# Reshaping a minibinder's interface with a Roadblock/LAMTOR2 domain

The target was a Roadblock/LAMTOR2 domain-containing protein from Nitrososphaerota.

Target sequence: MSVIVSEESGILSREIMSSEIEFICLINTRGRLVDSLGIDCIDMPQSSREMFFMKIALRNSMQRDFDDYLGHVDYCMTQRGNKKFITIPLSDKNTILAVIDKESNQNNVILNIIEMVRRNEQDLDKNILEVKS

Starting binder sequence: SIFDKLKDGDLGKIPKDELKAFVKEIVEADMDYDDLVAYLAKHGLTKAQALPLYQVVIIVRVQGLDSPVFDN

A model of the two together, with the target as the first chain:
């Protein structure tokens, strides 16, 4: 059971992997993976994969330019071949990338990830305050 | 200065060794895009002028300072 590990390690938990997500990771603002779960199904050489993650982080930074006018980005999705690549920018400027099959229902996956993020942020804030007190 | 040359927007016009040294500085400082934009703004550069440079920075993060990105 990983309950304590999830509270210590960050936002991604094994619970999310019970959905149709093949791969999920957390990308920081420098484009580095800081956490991941699932089977790496991104089929490209390692240096190309690293560039892919760095360009996701850059795209999210650029999209924040319009937040004052259009609001924050809730999610983006691209479909390439038989996969859907879903990115969800977080309030700390990190980005979640989730990879699902093209036949999967992206709406449920997106909602589940957003809810996981919201609960994790609320739970971390409550746990930190209770521990300190 | 490197900042005057960056305002042109064509990184290919900057001498290779000068661009490498500046990119190395940015990589070693571990700047993200927002960090680089803020840094360059102090020297009168816009976000649009920062973007081509940051694309070189992320290539160097992957490929190292001996990347062929500097060869043209």

Every structure and binding outcome described here was predicted by computer rather than measured.

## The acidic patch around helix 3

The first design changed binder aspartate 35 to glutamate, in helix 3, and was predicted to stabilize the complex. Glu35 kept the salt bridge that Asp35 had made with target Arg30, while binder Val62 lost contact with target Glu50. The longer side chain may have reached the arginine more comfortably. This design became the reference, the best so far, on which new substitutions were made and judged.

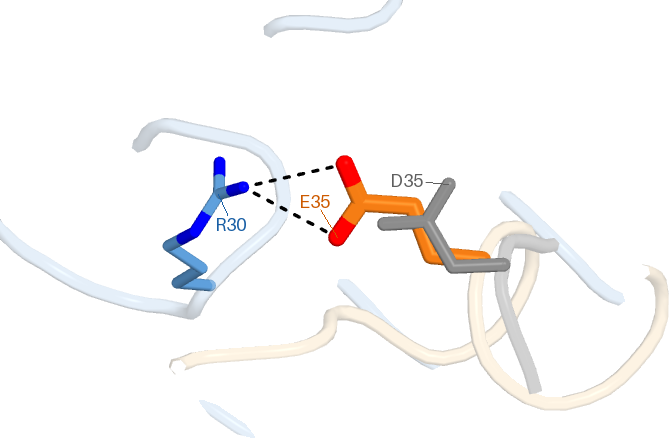
Aspartate 35 to glutamate beside target Arg30, with the old side chain in gray, the new one in orange and the target residue in blue. In every panel, a dashed line is a polar contact in that particular model; the description keeps to bonds found in a majority of the models.

Changing aspartate 32 to glutamate together with lysine 47 to leucine gave a design that ranked far lower. In the reference, the binder's loop residue Asp32 hydrogen-bonded to target Thr29 and lay against Arg30, while Lys47, in binder helix 4, formed a salt bridge with target Asp65. The altered binder could not be placed reliably. Leucine cannot form a salt bridge, but either substitution could have been responsible.

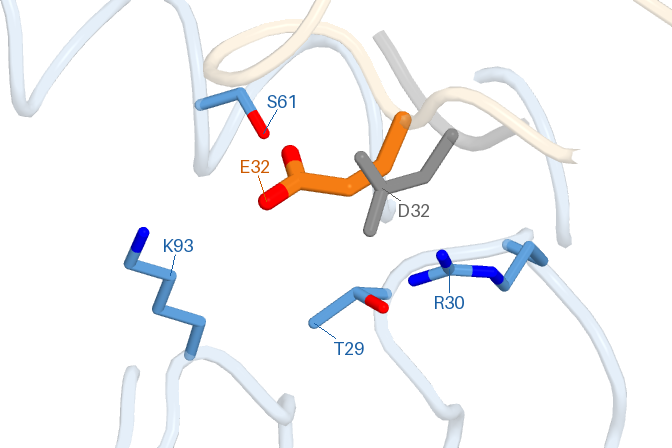
Aspartate 32 to glutamate, with target Thr29, Arg30, Ser61 and Lys93.

## Helices 3 and 4 and the target's nonpolar surface

Valine 62 to methionine, in helix 4, was predicted to destabilize the complex severely. Val62 had rested against target Ser47 and Met51, and with methionine no dependable bound arrangement emerged. The site may have had room only for a compact side chain.

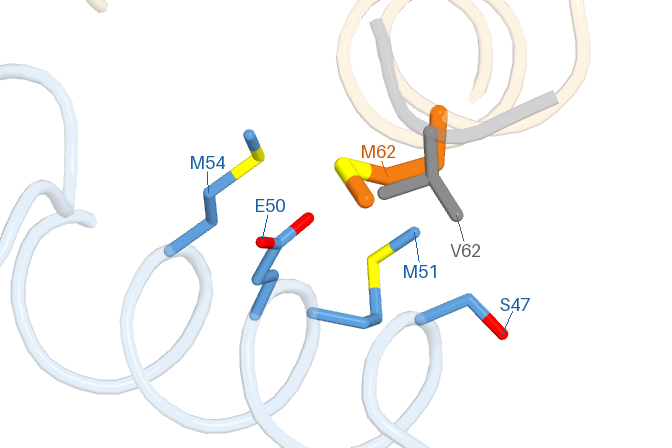
Valine 62 to methionine, with target Ser47, Glu50, Met51 and Met54.

With tyrosine 33 changed to serine in helix 3, the design ranked far below the reference. The ring's contact with target Leu58 gave way to a hydrogen bond with target Ser61. Binder Lys47 gained a hydrogen bond to that serine's backbone, but binder Leu51 lost its contact with Leu58. The new polar contacts apparently could not make up for uncovering a hydrophobic surface.

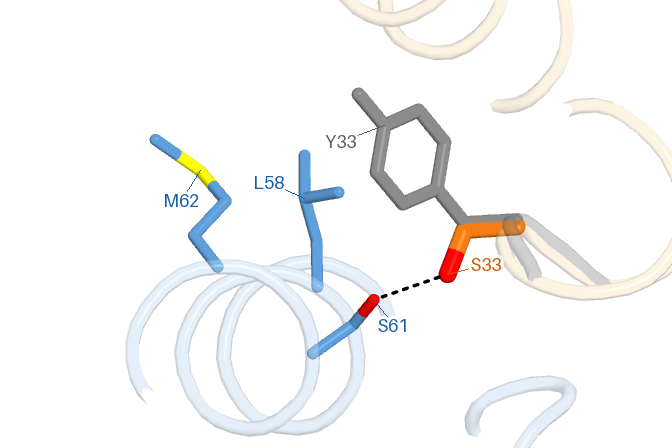
Tyrosine 33 to serine, near target Leu58, Ser61 and Met62.

Tyrosine 39 to glutamate, further along helix 3, left the ranking essentially unchanged and was not kept. Neither side chain touched the target consistently. Binder Lys47 gained hydrogen bonds to the backbone and side chain of target Ser61, with no evident benefit.

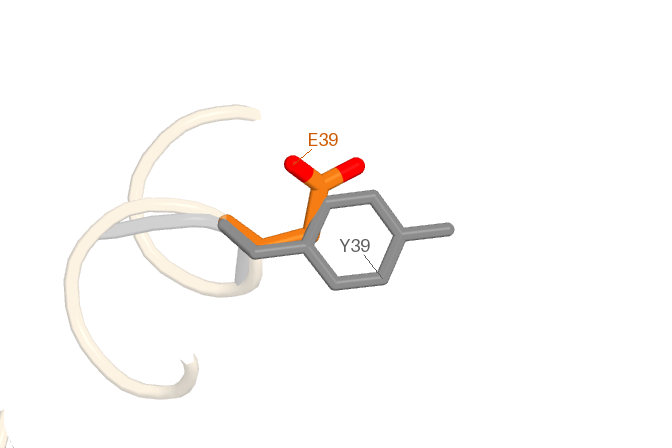
Tyrosine 39 to glutamate, with no target residue close enough to show.

Isoleucine 58 to histidine, in helix 4, ranked much lower. Binder Ile58 had nestled among target Met51, Met54 and Lys55, whereas the histidine design had no trustworthy position on the target. A polar ring was probably a poor partner for methionines and the hydrocarbon stem of a lysine.

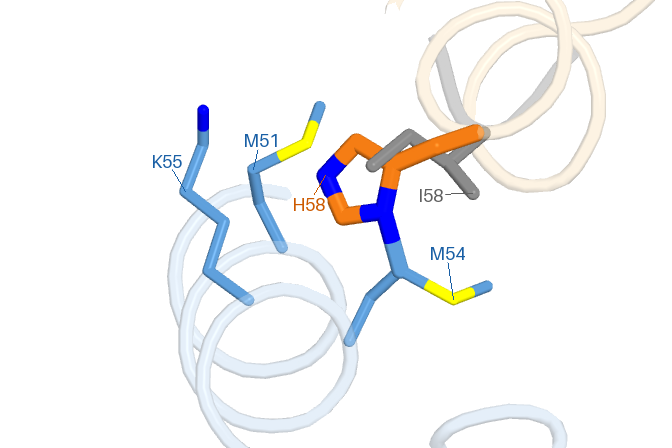
Isoleucine 58 to histidine, among target Met51, Met54 and Lys55.

Isoleucine 58 to methionine ranked higher. Binder Met58 still lay against target Met51 and Met54, and in this design it touched Leu58 in place of Lys55. Methionine is nonpolar like isoleucine, but longer and unbranched, which may have let it follow the hydrophobic surface more closely. The reference now carried Glu35 and Met58.

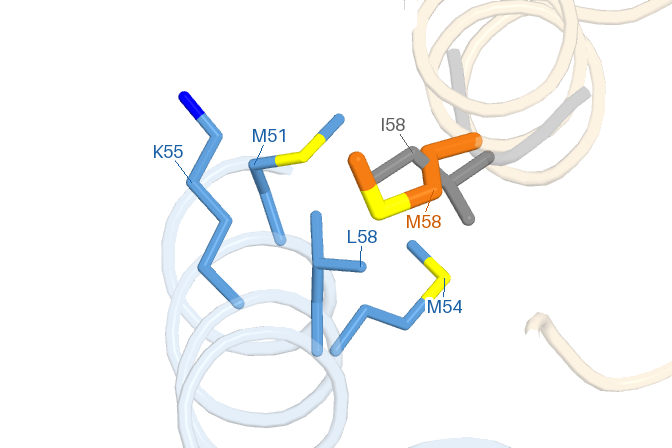
Isoleucine 58 to methionine, among target Met51, Met54, Lys55 and Leu58.

## Helix 4 and positions outside the contact surface

Leucine 45 to phenylalanine, in the loop before helix 4, made no appreciable difference to the predicted stability of the complex, so the reference stood. Neither residue had a lasting contact with the target. Hydrogen bonds from binder Lys47 to target Ser61 appeared again without lifting the rank.

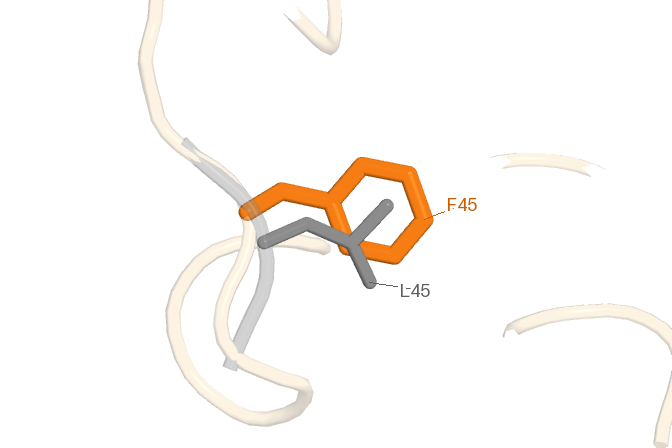
Leucine 45 to phenylalanine, with no target residue near enough to draw.

A design combining isoleucine 26 to valine with arginine 61 to histidine ranked level with the reference and was set aside. Position 26, in binder helix 2, did not engage the target before or after. In helix 4, His61 leaned on target Met54 as Arg61 had, suggesting that this contact did not require a long, positively charged side chain.

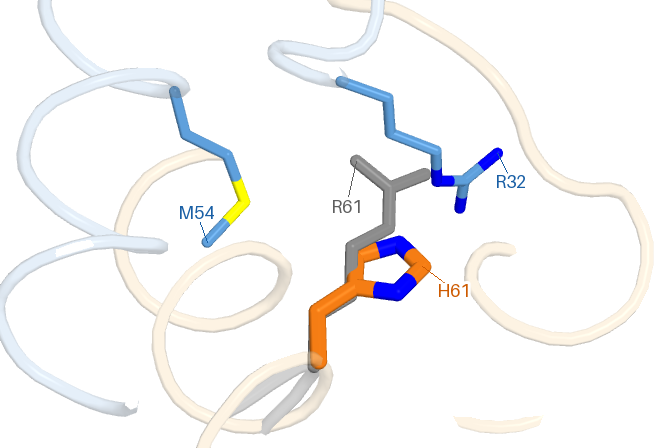
Arginine 61 to histidine, with target Arg32 and Met54.

Pairing methionine 31 to phenylalanine with arginine 61 to histidine was predicted to destabilize the complex. The binder's loop position 31 made no regular target contact with either side chain, and His61 retained the contact with target Met54. However, binder Asp34 lost its salt bridge to target Lys93. That loss may explain the decline, although it could not be assigned to either substitution alone.

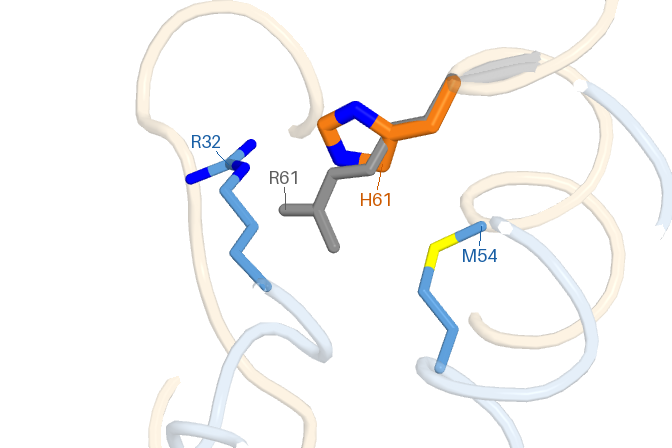
Arginine 61 to histidine in this pairing, beside target Arg32 and Met54.

Glutamate 18 to aspartate, in helix 2, was combined with leucine 45 to phenylalanine, and the rank barely moved. Neither binder position made a persistent contact with the target before or after, consistent with the neutral result. The pair was not adopted.

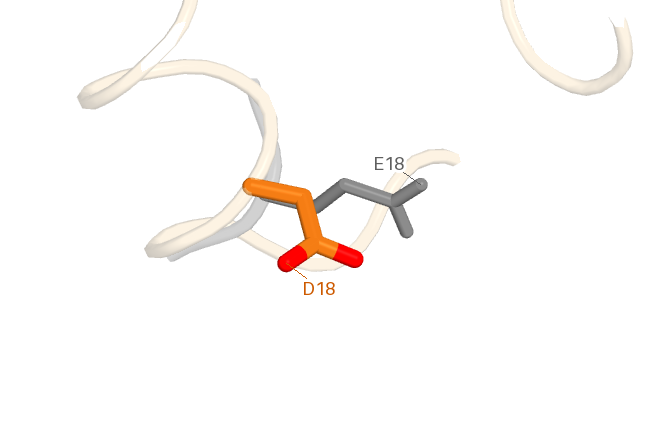
Glutamate 18 to aspartate, with no target residue within drawing range.

Lysine 47 to glutamine and leucine 51 to lysine, both in helix 4, were together predicted to destabilize the complex greatly. Gln47 made a hydrogen bond to target Asp65, and the salt bridge to that residue passed to Lys51. Binder Leu51 had covered target Leu58 and Met62, but of those the lysine retained only Met62.

The binder also shifted. Its Tyr33 gained contacts with target Ser61 and Met62, and its Gln55 met target Leu58, while in its loop Asp30 lost the salt bridge to target Arg32 and Asp32 parted from target Thr29. Relocating the positive charge may have pulled the binder out of register, though the substitutions were not tested separately.

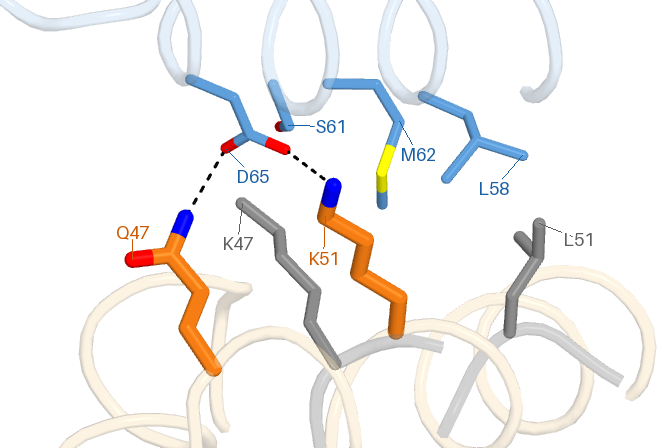
Leucine 51 to lysine and lysine 47 to glutamine, with target Leu58, Ser61, Met62 and Asp65.

When leucine 45 to phenylalanine was combined with arginine 61 to histidine, the design ranked higher. Phe45 had no regular contact with the target, His61 preserved the contact with target Met54, and binder Lys47 gained hydrogen bonds to target Ser61. Those bonds had also appeared in designs that did not improve, so the contacts did not fully explain the gain. Phe45 alone had been neutral, as had His61 alongside Val26, so the benefit may have depended on the combination. Both joined Glu35 and Met58 in the reference.

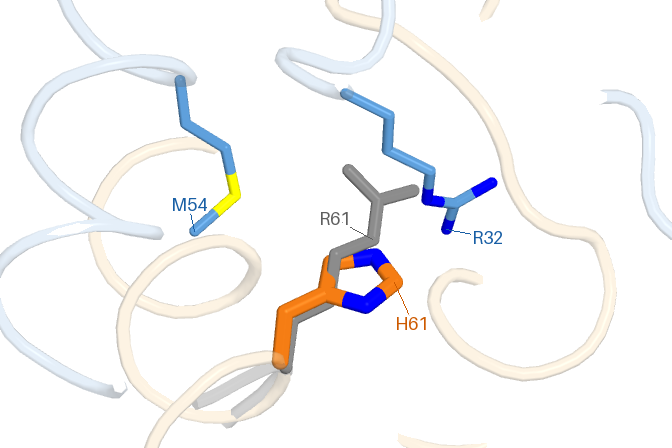
Arginine 61 to histidine, shown next to target Arg32 and Met54.

## The middle of the interface and the acidic patch

Leucine 51 to tyrosine ranked far lower than the new reference. Binder Leu51 had sat against target Leu58, whereas Tyr51 met target Met62 instead, and binder Lys47 lost its hydrogen bonds to target Ser61. The bulky ring probably could not occupy the leucine's place and disturbed the lysine one helical turn away.

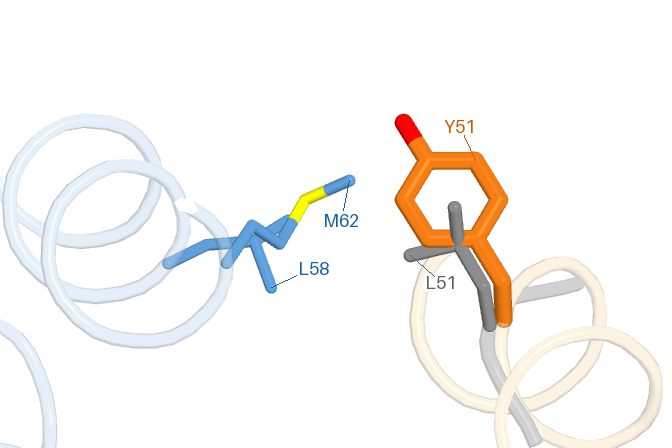
Leucine 51 to tyrosine, with target Leu58 and Met62.

Lysine 13 to aspartate together with leucine 51 to tyrosine was predicted to be strongly destabilizing. The binder's loop position 13 had no sustained target contact with either charge. Tyr51 again exchanged target Leu58 for Met62, and the hydrogen bonds between binder Lys47 and target Ser61 disappeared. The tyrosine alone had been enough to cause a large drop, and the charge reversal did not rescue it.

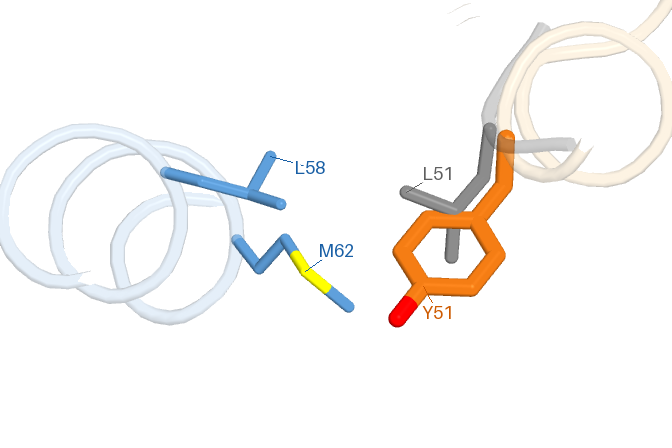
Leucine 51 to tyrosine in this pairing, near target Leu58 and Met62.

Methionine 31 to phenylalanine, made by itself, ranked about the same as the reference and was not carried forward. Neither side chain settled against the target, and this time binder Asp34 kept its salt bridge to target Lys93. Phe31 and His61 had ranked lower together when position 45 was leucine, so their effect seemed to depend on the surrounding sequence.

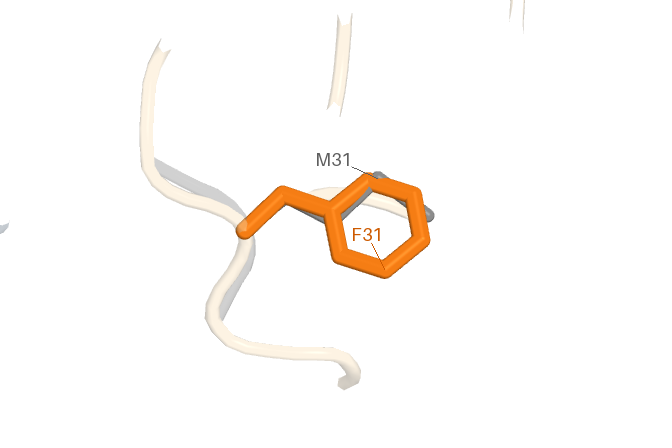
Methionine 31 to phenylalanine, with no target residue close enough to appear.

Aspartate 34 to histidine, in helix 3, was predicted to destabilize the complex sharply. Asp34 had formed salt bridges with target Arg64 and Lys93 and a hydrogen bond with target Ser61. His34 only grazed Ser61 and Lys93, and binder Lys47 also lost its hydrogen bonds to Ser61. A largely neutral ring apparently could not replace a small carboxylate beside these positive charges.

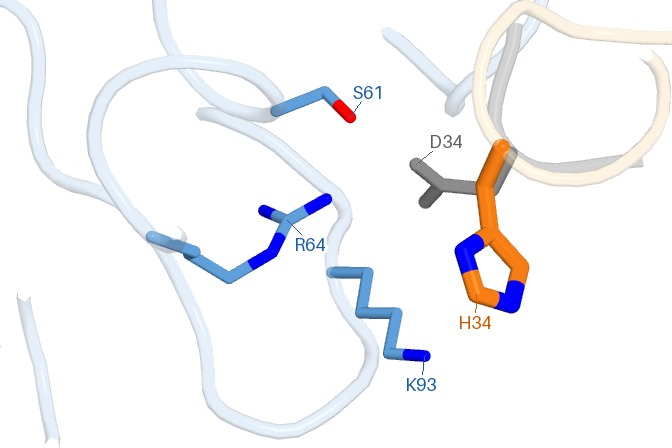
Aspartate 34 to histidine, with target Ser61, Arg64 and Lys93.

A design with isoleucine 26 changed to valine and leucine 51 to tyrosine ranked much lower. Binder position 26 remained uninvolved in the interface. As before, Tyr51 lay against target Met62 rather than Leu58, and binder Lys47 no longer hydrogen-bonded to target Ser61. The same pattern in every design containing Tyr51 pointed to the tyrosine as the cause.

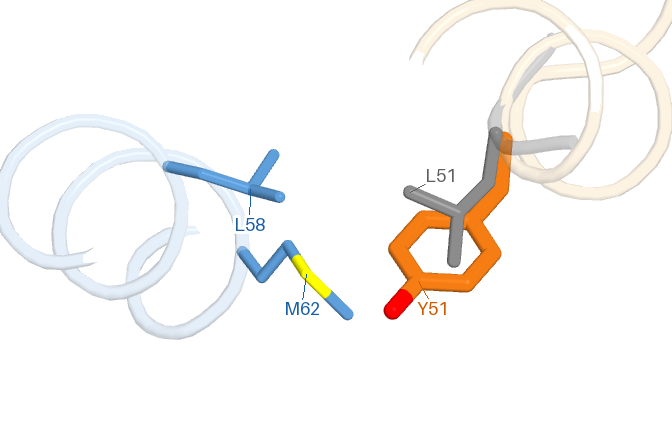
Leucine 51 to tyrosine, shown beside target Leu58 and Met62.

## The interface as a whole

The best design carried aspartate 35 to glutamate, leucine 45 to phenylalanine, isoleucine 58 to methionine and arginine 61 to histidine. It ranked far higher than the starting binder, and its interface was predicted with confidence.

Final binder sequence: SIFDKLKDGDLGKIPKDELKAFVKEIVEADMDYDELVAYLAKHGFTKAQALPLYQVVMIVHVQGLDSPVFDN

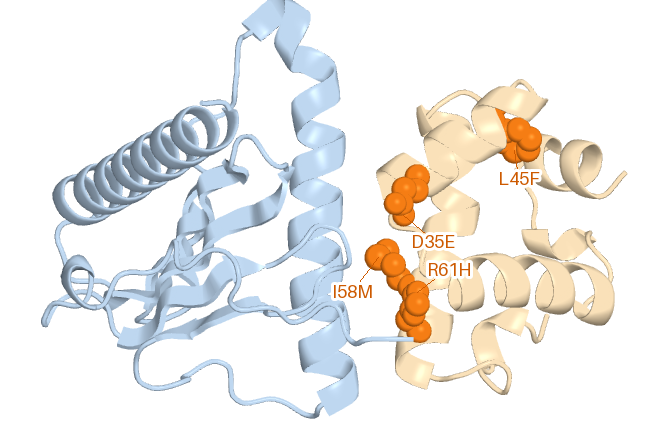
The final complex, with the target in pale blue, the binder in pale orange and the side chains that differ from the start as orange spheres.

The predictions favored a binder that covered the target's helical surface around Met51, Met54 and Leu58 with well-fitted nonpolar side chains. Binder Tyr33, Leu51 and Tyr54 converged on target Leu58, the flexible Met58 spanned target Met51, Met54, Lys55 and Leu58, and the compact Val62 met target Ser47 and Met51. Binder His61, against target Met54, was favored in combination with Phe45, which lay outside the interface.

Around that core, the predictions favored complementary charges. Binder Asp30, Asp32 and Glu35 engaged the target loop bearing Thr29, Arg30 and Arg32, with glutamate preferred to aspartate at position 35. Binder Asp34 paired with target Arg64 and Lys93, and binder Lys47 with target Asp65, while both hydrogen-bonded to target Ser61.

On these predictions, the binder changes to avoid were a small polar residue at 33, a polar ring at 58, extra bulk at 51 or 62, and loss of the acid at 34. Designs that replaced Lys47 also ranked far lower, though each carried a second substitution. The favored binder kept its salt bridges and its packing around target Leu58, adding reach at positions 35 and 58 without changing their chemical character.